# Antibody Fv variants against Salmonella typhi MsgA

The binder, an antibody Fv, covered a mixed surface on the virulence protein MsgA of Salmonella typhi: a charged and polar stretch near the N-terminus, a mid-chain loop, and neighbouring hydrophobic side chains from a strand and a helix. All structures and binding outcomes here were computed, not measured.

Target sequence: MFVELVYDKRNVEGLPGAREIILNELTKRVHQLFPDAQVKVKPMQANALNSDCTKTEKERLHRMLEEMFEEADMWLVAE

Starting design: VH: QVQLVESGGGVVRPGRSLRLSCAASGFTFSLYRMNWVRQAPGKGLEWVAYINAVSGAAYYRDSVKGRFTISRDDSKNTLYLQMNSLRTEDTAVYYCARAVNGLEGYGNPEDQKEVWGLGTTVTVSS VL: DIVMTQSPLSLSVTPGEPASISCRSSQSLLDEEGENLLDWYLQKPGHSPQLLIYLASERASGVPDRFSGSGSGTEYTLKISRVEAEDVGVYYCMQSLQYPFTFGQGTKLEIK

Structure prediction before any mutation:
């Protein structure tokens, strides 16, 4: 399984190391659901979730993403 | 239903201050970049200020730098524009706008679209 | 500041006919990822602005497919394939490549 998060880079403008911070947190949370998944992130001016997962697995990923970003003040901070 | 409601406009003399508020509802406010855009009577649109969701980084047009401060209070779902040392050229309708593609909405396209308020009027005159 | 120049500044169109609005920037709007950071807005009479097109060519949610955007670098075009009465208003291009973000002068579209 692969999971690629395309995120709008404007949301993290001014945060040094944002790509690595997002990758690390996404990897941690994806591996709690799918321990063998290959995880990638791609900064663009778009939001997308790309994966070879099933519809049910994608719904789980969407719910995880919602929780992850609702908690952003705890992890999406300067190192 | 996503909604933005501006308030705090009024008529003031040059050199005075006003604070605009933009109350947000129907979405997770803390996850979105926010803008102030203004439109002078009979004129086009002019971007004023922008604030990031995460870093709180703020950016301004040159003509308002040092006089205006954009801020947000995520616990109150409210965007602010503190306008000091007002000038007659600051007379405009001020809109708040939620930028496209916040830190959510991967499963819901409605959470990703840009939204504007109805505006609040600021008049600076002697 | 990046200067955005629209033409024409006014347009009168028969319903059902196409319309085209040009926008030119004083410098390239390509970012390091190769995206064109040019947006189109419509402000209908008595309303706040609404986003139509972003990234030069992407339609915003709920925008009819008769609206299309094209262009790259310094030259951009908004096209309406068949103008309807509800399309009346002022169209603005805006660049979001660098601060301060800047708008074109606006193009007023009217029904003939």
């Amino acid at each position: 399984m692969f999971v690629e998060l395309v995120y709008d880079k404007r949301n993290v403008e001014g945060l040094p190391g944002a790509r690595e911070i997002i990758l690390n947190e996404l990897t941690k949370r994806v591996h709690q659901l799918f321990p063998d998944a290959q995880v990638k992130v791609k900064p663009m001016q778009a939001n997308a979730l790309n994966s070879d997962c099933t519809k049910t697995e994608k719904e789980r990923l969407h719910r995880m993403l919602e929780e992850m970003f609702e908690e952003a003040d705890m992890w999406l901070v300067a190192e | 239903q996503v909604q933005l409601v501006e308030s705090g406009g009024g008529v003031v003399r040059p050199g005075r201050s006003l604070r605009l508020s933009c109350a947000a509802s129907g979405f997770t406010f803390s996850l979105y970049r926010m803008n102030w855009v203004r439109q002078a009577p009979g004129k086009g649109l002019e971007w004023v200020a922008y604030i990031n969701a995460v870093s709180g980084a703020a950016y301004y047009r040159d003509s308002v730098k040092g006089r205006f401060t954009i801020s947000r209070d995520d616990s109150k779902n409210t965007l602010y524009l503190q306008m000091n040392s007002l000038r007659t050229e600051d007379t405009a309708v001020y809109y708040c706008a939620r930028a496209v593609n916040g830190l959510e909405g991967y499963g819901n396209p409605e959470d990703q679209k840009e939204v504007w308020g109805l505006g609040t009027t600021v008049t600076v005159s002697s | 500041d990046i200067v955005m120049t629209q033409s024409p500044l006014s347009l009168s169109v028969t319903p059902g006919e196409p319309a085209s609005i040009s926008c030119r920037s004083s410098q390239s709007l390509l970012d390091e990822e190769g995206e064109n950071l040019l947006d189109w807005y419509l402000q209908k009479p008595g309303h706040s602005p609404q986003l139509l097109i972003y990234l030069a060519s992407e339609r915003a949610s709920g925008v009819p497919d008769r609206f299309s955007g094209s262009g790259s670098g310094t030259e951009y075009t908004l096209k309406i394939s068949r103008v309807e009465a509800e399309d009346v208003g002022v169209y603005y291009c805006m660049q979001s490549l660098q601060y301060p973000f800047t708008f074109g002068q606006g193009t007023k579209l009217e029904i003939k």

Numbering runs sequentially along each chain rather than by an antibody scheme. Binder residues are marked heavy or light, and unmarked residues belong to MsgA. Each trial was compared with the working design, the best variant up to that point.

## 1. Heavy A57I and heavy Y106F

Together, heavy A57I in CDR-H2 and heavy Y106F in CDR-H3 outperformed the start in silico and were carried forward. Heavy Ile57 reached Gly14, where alanine had made no lasting contact. Without the hydroxyl, heavy Phe106 gave up hydrogen bonds to Asn47 and the Val6 backbone, and lay against Tyr7 and Phe69 instead of Leu65.

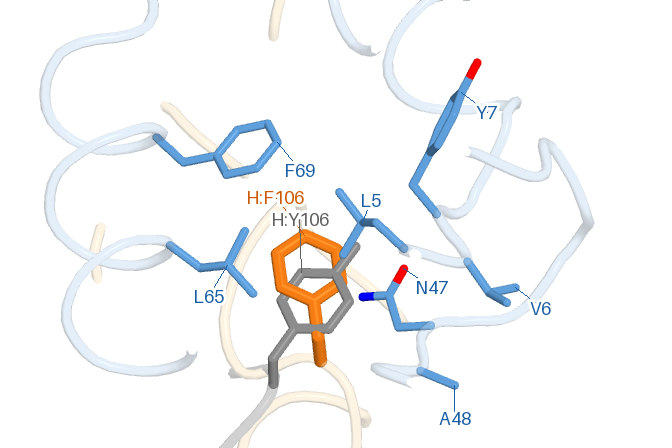
Heavy Y106F, with the old side chain gray, the new one orange, and target residues including Leu5, Tyr7 and Phe69 blue. Each close-up shows one of several predicted models, with close polar atoms joined by dashes; some don't hold up in repeat predictions, and the text doesn't count them.

## 2. Heavy F106Y

The reversal heavy F106Y ranked slightly worse, so phenylalanine stayed. Tyrosine recovered its hydrogen bonds but left Tyr7 and Phe69, suggesting that aromatic packing was worth a little more here. The small margin implied that heavy Ile57 had also contributed in trial 1.

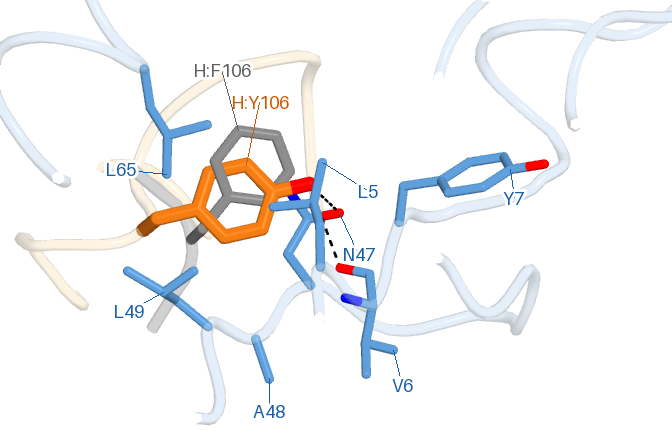
Heavy F106Y among target Leu5, Val6, Tyr7, Asn47 and Leu65.

## 3. Heavy L103I and light L37S

Pairing heavy L103I in CDR-H3 with light L37S in CDR-L1 was expected to hurt slightly, and neither was kept. Isoleucine still touched Asn11 and Phe69, while serine replaced packing against Gln45 with a hydrogen bond. Nearby, heavy Leu31 parted from Phe69 and heavy Val54 from Leu76, so looser hydrophobic packing may have been the cost.

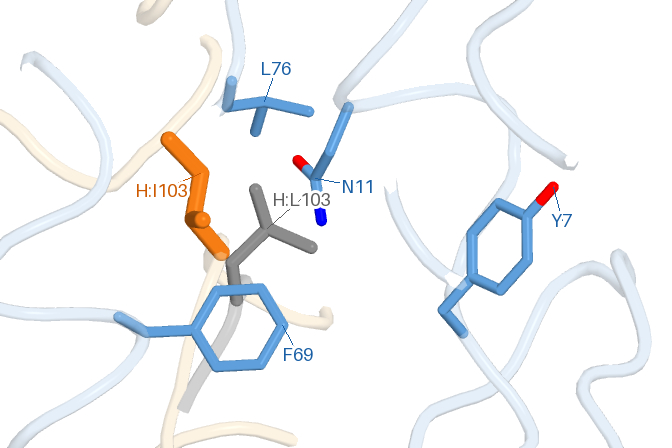
Heavy L103I beside target Tyr7, Asn11, Phe69 and Leu76.

## 4. Heavy I57G and heavy Q112K

With heavy I57G and the CDR-H3 replacement heavy Q112K, the modelled interaction got far weaker, and both were dropped. Glycine lost the Gly14 contact and may have made CDR-H2 more flexible. Lysine, like glutamine, only grazed Asn47, but added a positive charge. Their effects could not be separated.

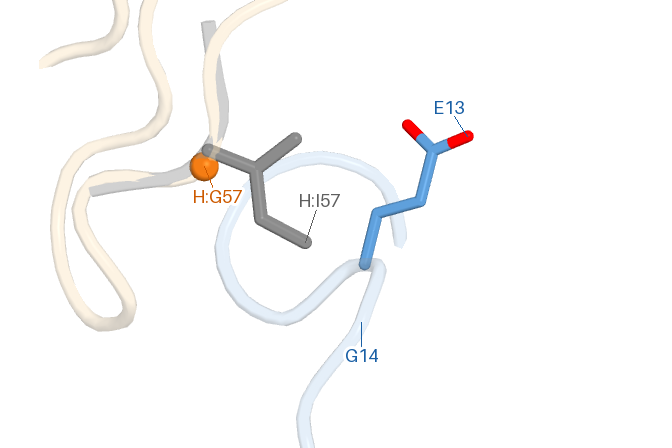
Heavy I57G near target Glu13 and Gly14.

## 5. Heavy R33D and light Y99N

The variant carrying heavy R33D in CDR-H1 and light Y99N in CDR-L3 ranked far worse and was set aside. Heavy Arg33 had rested against Arg10 despite their like charges and hydrogen-bonded to Asn11, while light Tyr99 had bonded to Glu13. The new complex could not be modelled reliably, so a loss of reach by the shorter side chains was only a possible explanation.

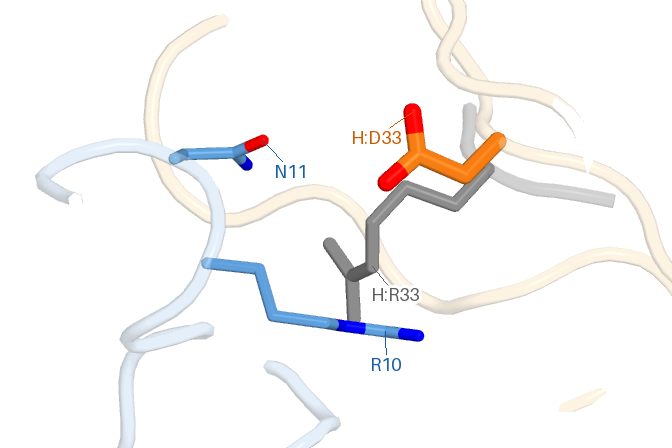
Heavy R33D with target Arg10 and Asn11, the old binder superimposed on the new pose.

## 6. Heavy V54F and heavy L103A

Heavy V54F in CDR-H2, combined with heavy L103A, was expected to give a far weaker binder, and the working design stood. The valine had touched Leu76, and the leucine Asn11 and Phe69. The variant's placement on MsgA was uncertain. Phenylalanine might have crowded the site, or alanine might have left a gap.

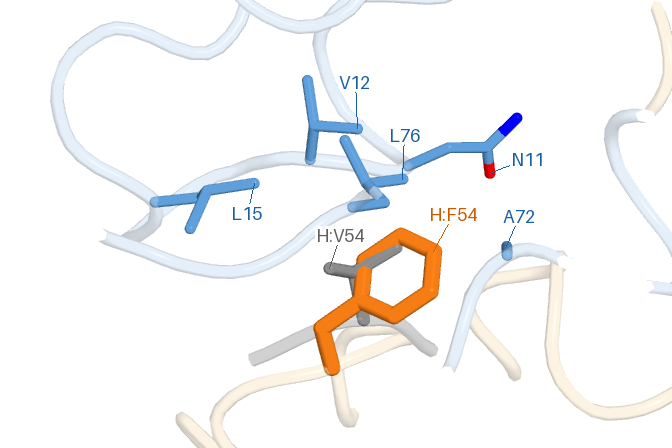
Heavy V54F with target Val12, Leu15, Ala72 and Leu76.

## 7. Heavy N52Q and heavy A53P

The modelled interaction got stronger with heavy N52Q and heavy A53P, and both CDR-H2 replacements entered the working design. The longer glutamine kept the hydrogen bonds to the Arg10 and Glu13 backbone while also lying along Asn11, Val12 and Glu13. Proline met Asn11, where alanine had held no stable contact, and may have stiffened the loop.

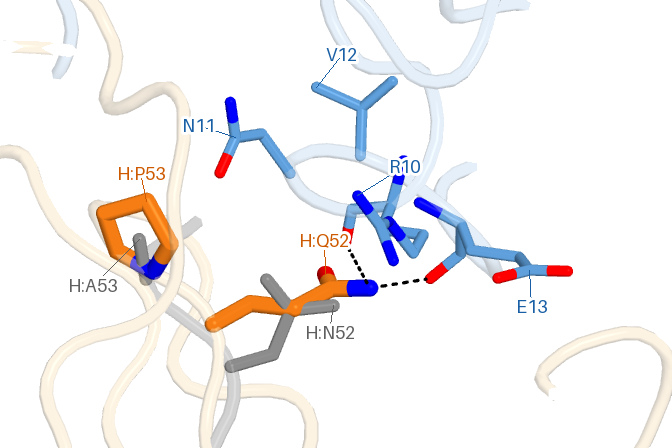
Heavy N52Q and heavy A53P along target Arg10 to Glu13.

## 8. Light Y99R

Light Y99R slightly underperformed in silico and was not retained. Arginine formed a salt bridge with Glu13 in place of tyrosine's hydrogen bond and packing. However, the bridge from light Asp31 to Lys9 disappeared and heavy Glu104 sat near the like-charged Glu70, which may have outweighed the new pairing.

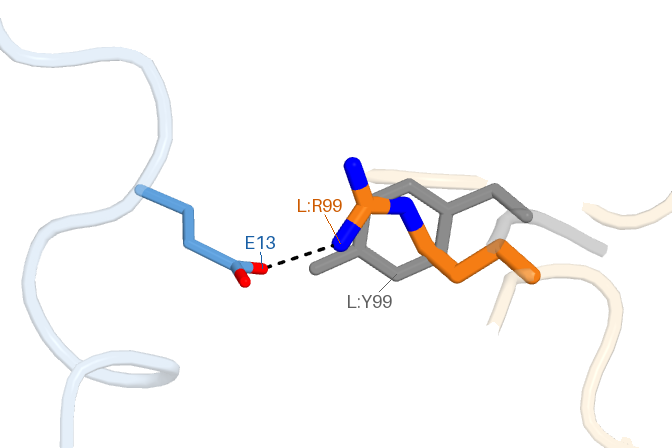
Light Y99R beside target Glu13.

## 9. Heavy N101T

In CDR-H3, heavy N101T ranked worse, so asparagine remained. Threonine still hydrogen-bonded to Asp8 but no longer touched Ala46, and heavy Arg33 lost its links to Asp8 and Asn11. The branched side chain probably fitted this polar network less well.

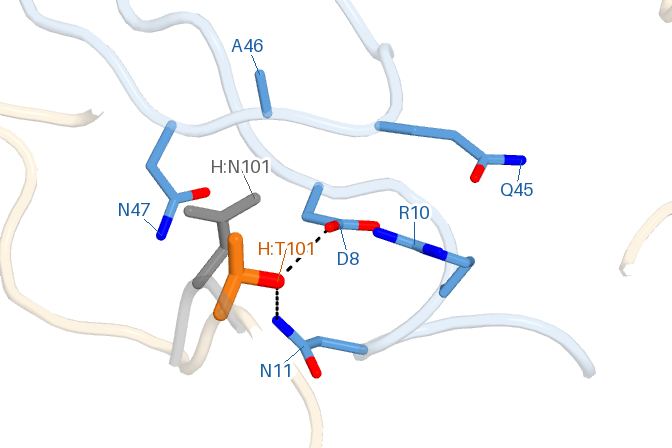
Heavy N101T among target Asp8, Asn11, Ala46 and Asn47.

## 10. Heavy V100R

Heavy V100R, also in CDR-H3, was expected to help slightly and was adopted. Valine had only brushed Asp8 and Arg10, whereas arginine was long enough to hydrogen-bond to the Gln45 backbone. Repulsion from nearby Arg10 may have limited the gain.

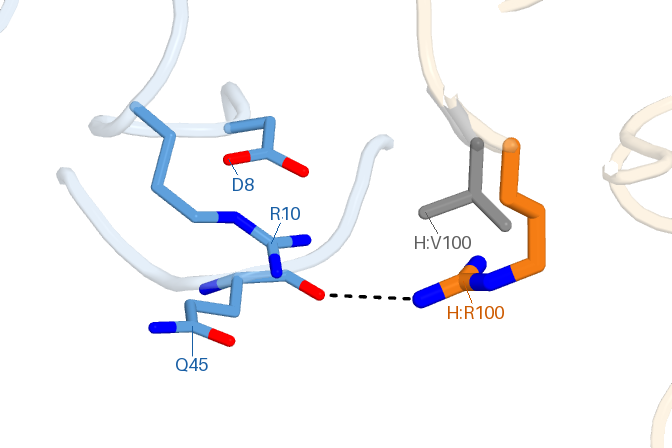
Heavy V100R with target Asp8, Arg10 and Gln45.

## 11. Heavy Q52K and light D31P

A weaker binder was expected from heavy Q52K plus light D31P in CDR-L1, and the pair was discarded. Lysine made a salt bridge with Glu13 but gave up glutamine's contacts with Arg10, Asn11 and Val12. Proline removed the salt bridge to Lys9 and scarcely reached Gln45. As in trial 8, a new charge pair did not appear to repay the losses.

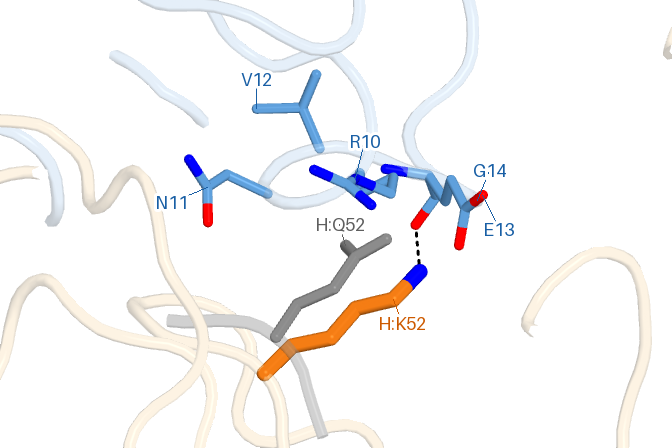
Heavy Q52K along target Arg10 to Gly14.

## 12. Light S96T

Light S96T in CDR-L3 ranked slightly better and joined the working design. Like serine, threonine bonded to Gln45 through both backbone and side chain. Heavy Tyr50 gained a hydrogen bond to the Arg10 backbone, but the local contacts did not explain the improvement.

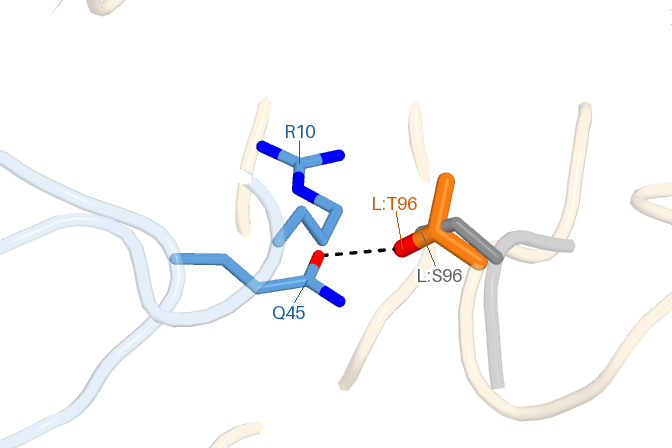
Light S96T near target Arg10 and Gln45.

## 13. Light T96N

Light T96N left the modelled interaction about the same, and threonine was kept. Asparagine lost the side-chain hydrogen bond to Gln45 while its backbone gained one to Arg10, possibly an even exchange.

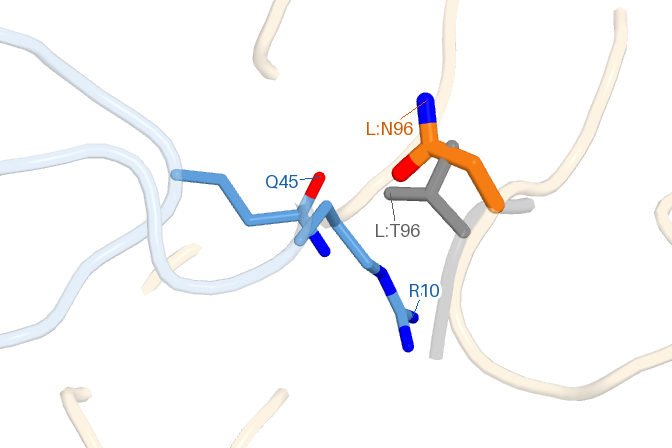
Light T96N near target Arg10 and Gln45.

## 14. Light L37S

On its own, light L37S ranked about level with the working design and was not adopted. Serine gave up most of leucine's contact with Gln45, which therefore seemed to matter little. This pointed to heavy L103I as the likelier cost in trial 3, although the background had since changed.

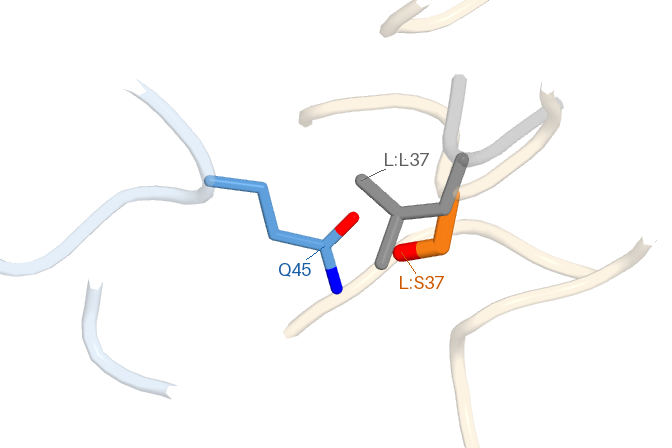
Light L37S beside target Gln45.

## 15. Heavy Q52N

Heavy Q52N underperformed in silico, so glutamine stayed. Asparagine preserved the hydrogen bonds to the Arg10 and Glu13 backbone but lost the packing on Asn11 and Val12. Because heavy Pro53 was still present, this isolated a contribution from glutamine, plausibly through its extra methylene.

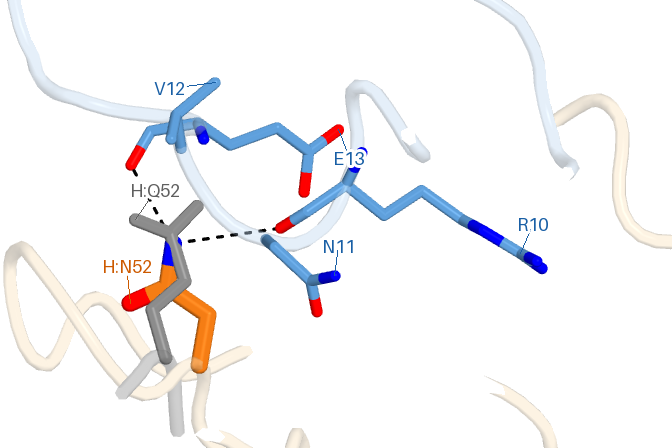
Heavy Q52N along target Arg10 to Glu13.

## 16. Heavy Q52N and light L37S

Combining heavy Q52N with light L37S was expected to hurt, and the working design was unchanged. Asparagine held only the Glu13 backbone, while serine hydrogen-bonded to Gln45 instead of packing against it. Given trials 14 and 15, the heavy replacement probably accounted for the decline.

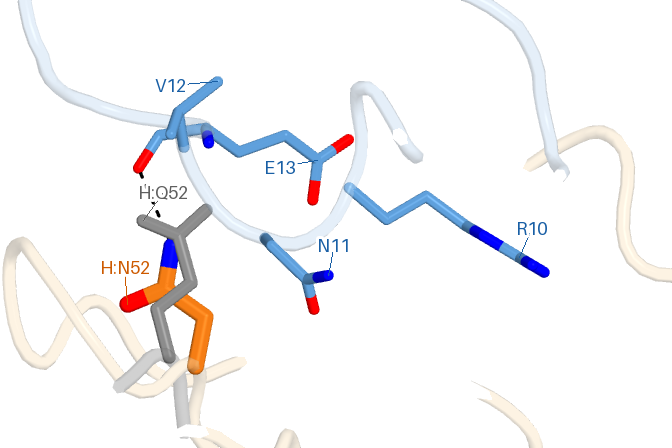
Heavy Q52N with target Arg10, Asn11, Val12 and Glu13.

## The best design and what MsgA wants from a binder

The working design from trial 12 was the best overall and ranked far better than the start, with a confidently predicted interface. It carried heavy N52Q, A53P, A57I, V100R and Y106F, plus light S96T.

Final design: VH: QVQLVESGGGVVRPGRSLRLSCAASGFTFSLYRMNWVRQAPGKGLEWVAYIQPVSGIAYYRDSVKGRFTISRDDSKNTLYLQMNSLRTEDTAVYYCARARNGLEGFGNPEDQKEVWGLGTTVTVSS VL: DIVMTQSPLSLSVTPGEPASISCRSSQSLLDEEGENLLDWYLQKPGHSPQLLIYLASERASGVPDRFSGSGSGTEYTLKISRVEAEDVGVYYCMQTLQYPFTFGQGTKLEIK

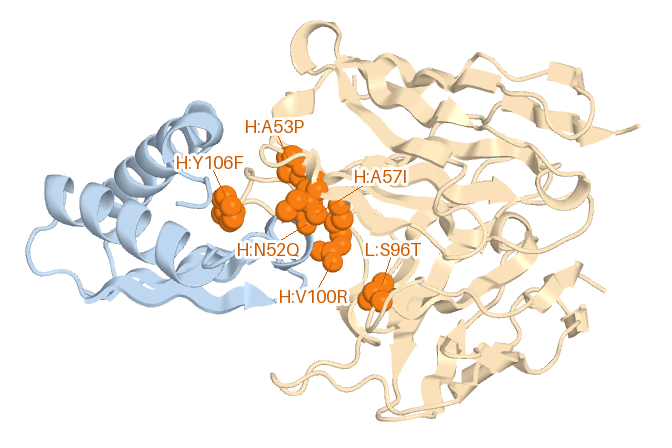
The final complex, with the target pale blue, the binder pale orange, and side chains that differ from the start as orange spheres.

The predictions favored an interface led by the heavy chain. In CDR-H2, that meant glutamine at heavy 52, combining bonds to the target backbone with packing on Asn11 and Val12, and a hydrophobic isoleucine at heavy 57 over Gly14 and Leu15. Heavy Pro53 accompanied them but was never tested alone. In CDR-H3, they favored asparagine at heavy 101 against Asp8, leucine at heavy 103 against Phe69 and, narrowly, phenylalanine at heavy 106 among Leu5, Tyr7 and Phe69. Around Gln45, heavy Arg100 and light Thr96 brought small predicted gains, while light 96 also tolerated asparagine and light 37 serine.

The predictions argued against asparagine at heavy 52, threonine at heavy 101, and trading existing contacts for a salt bridge to Glu13. The largest losses came from pairs that shortened heavy Arg33 and light Tyr99, heavy Ile57, or heavy Leu103. No single replacement could be blamed in those pairs, but the rankings favored preserving the reach of these side chains.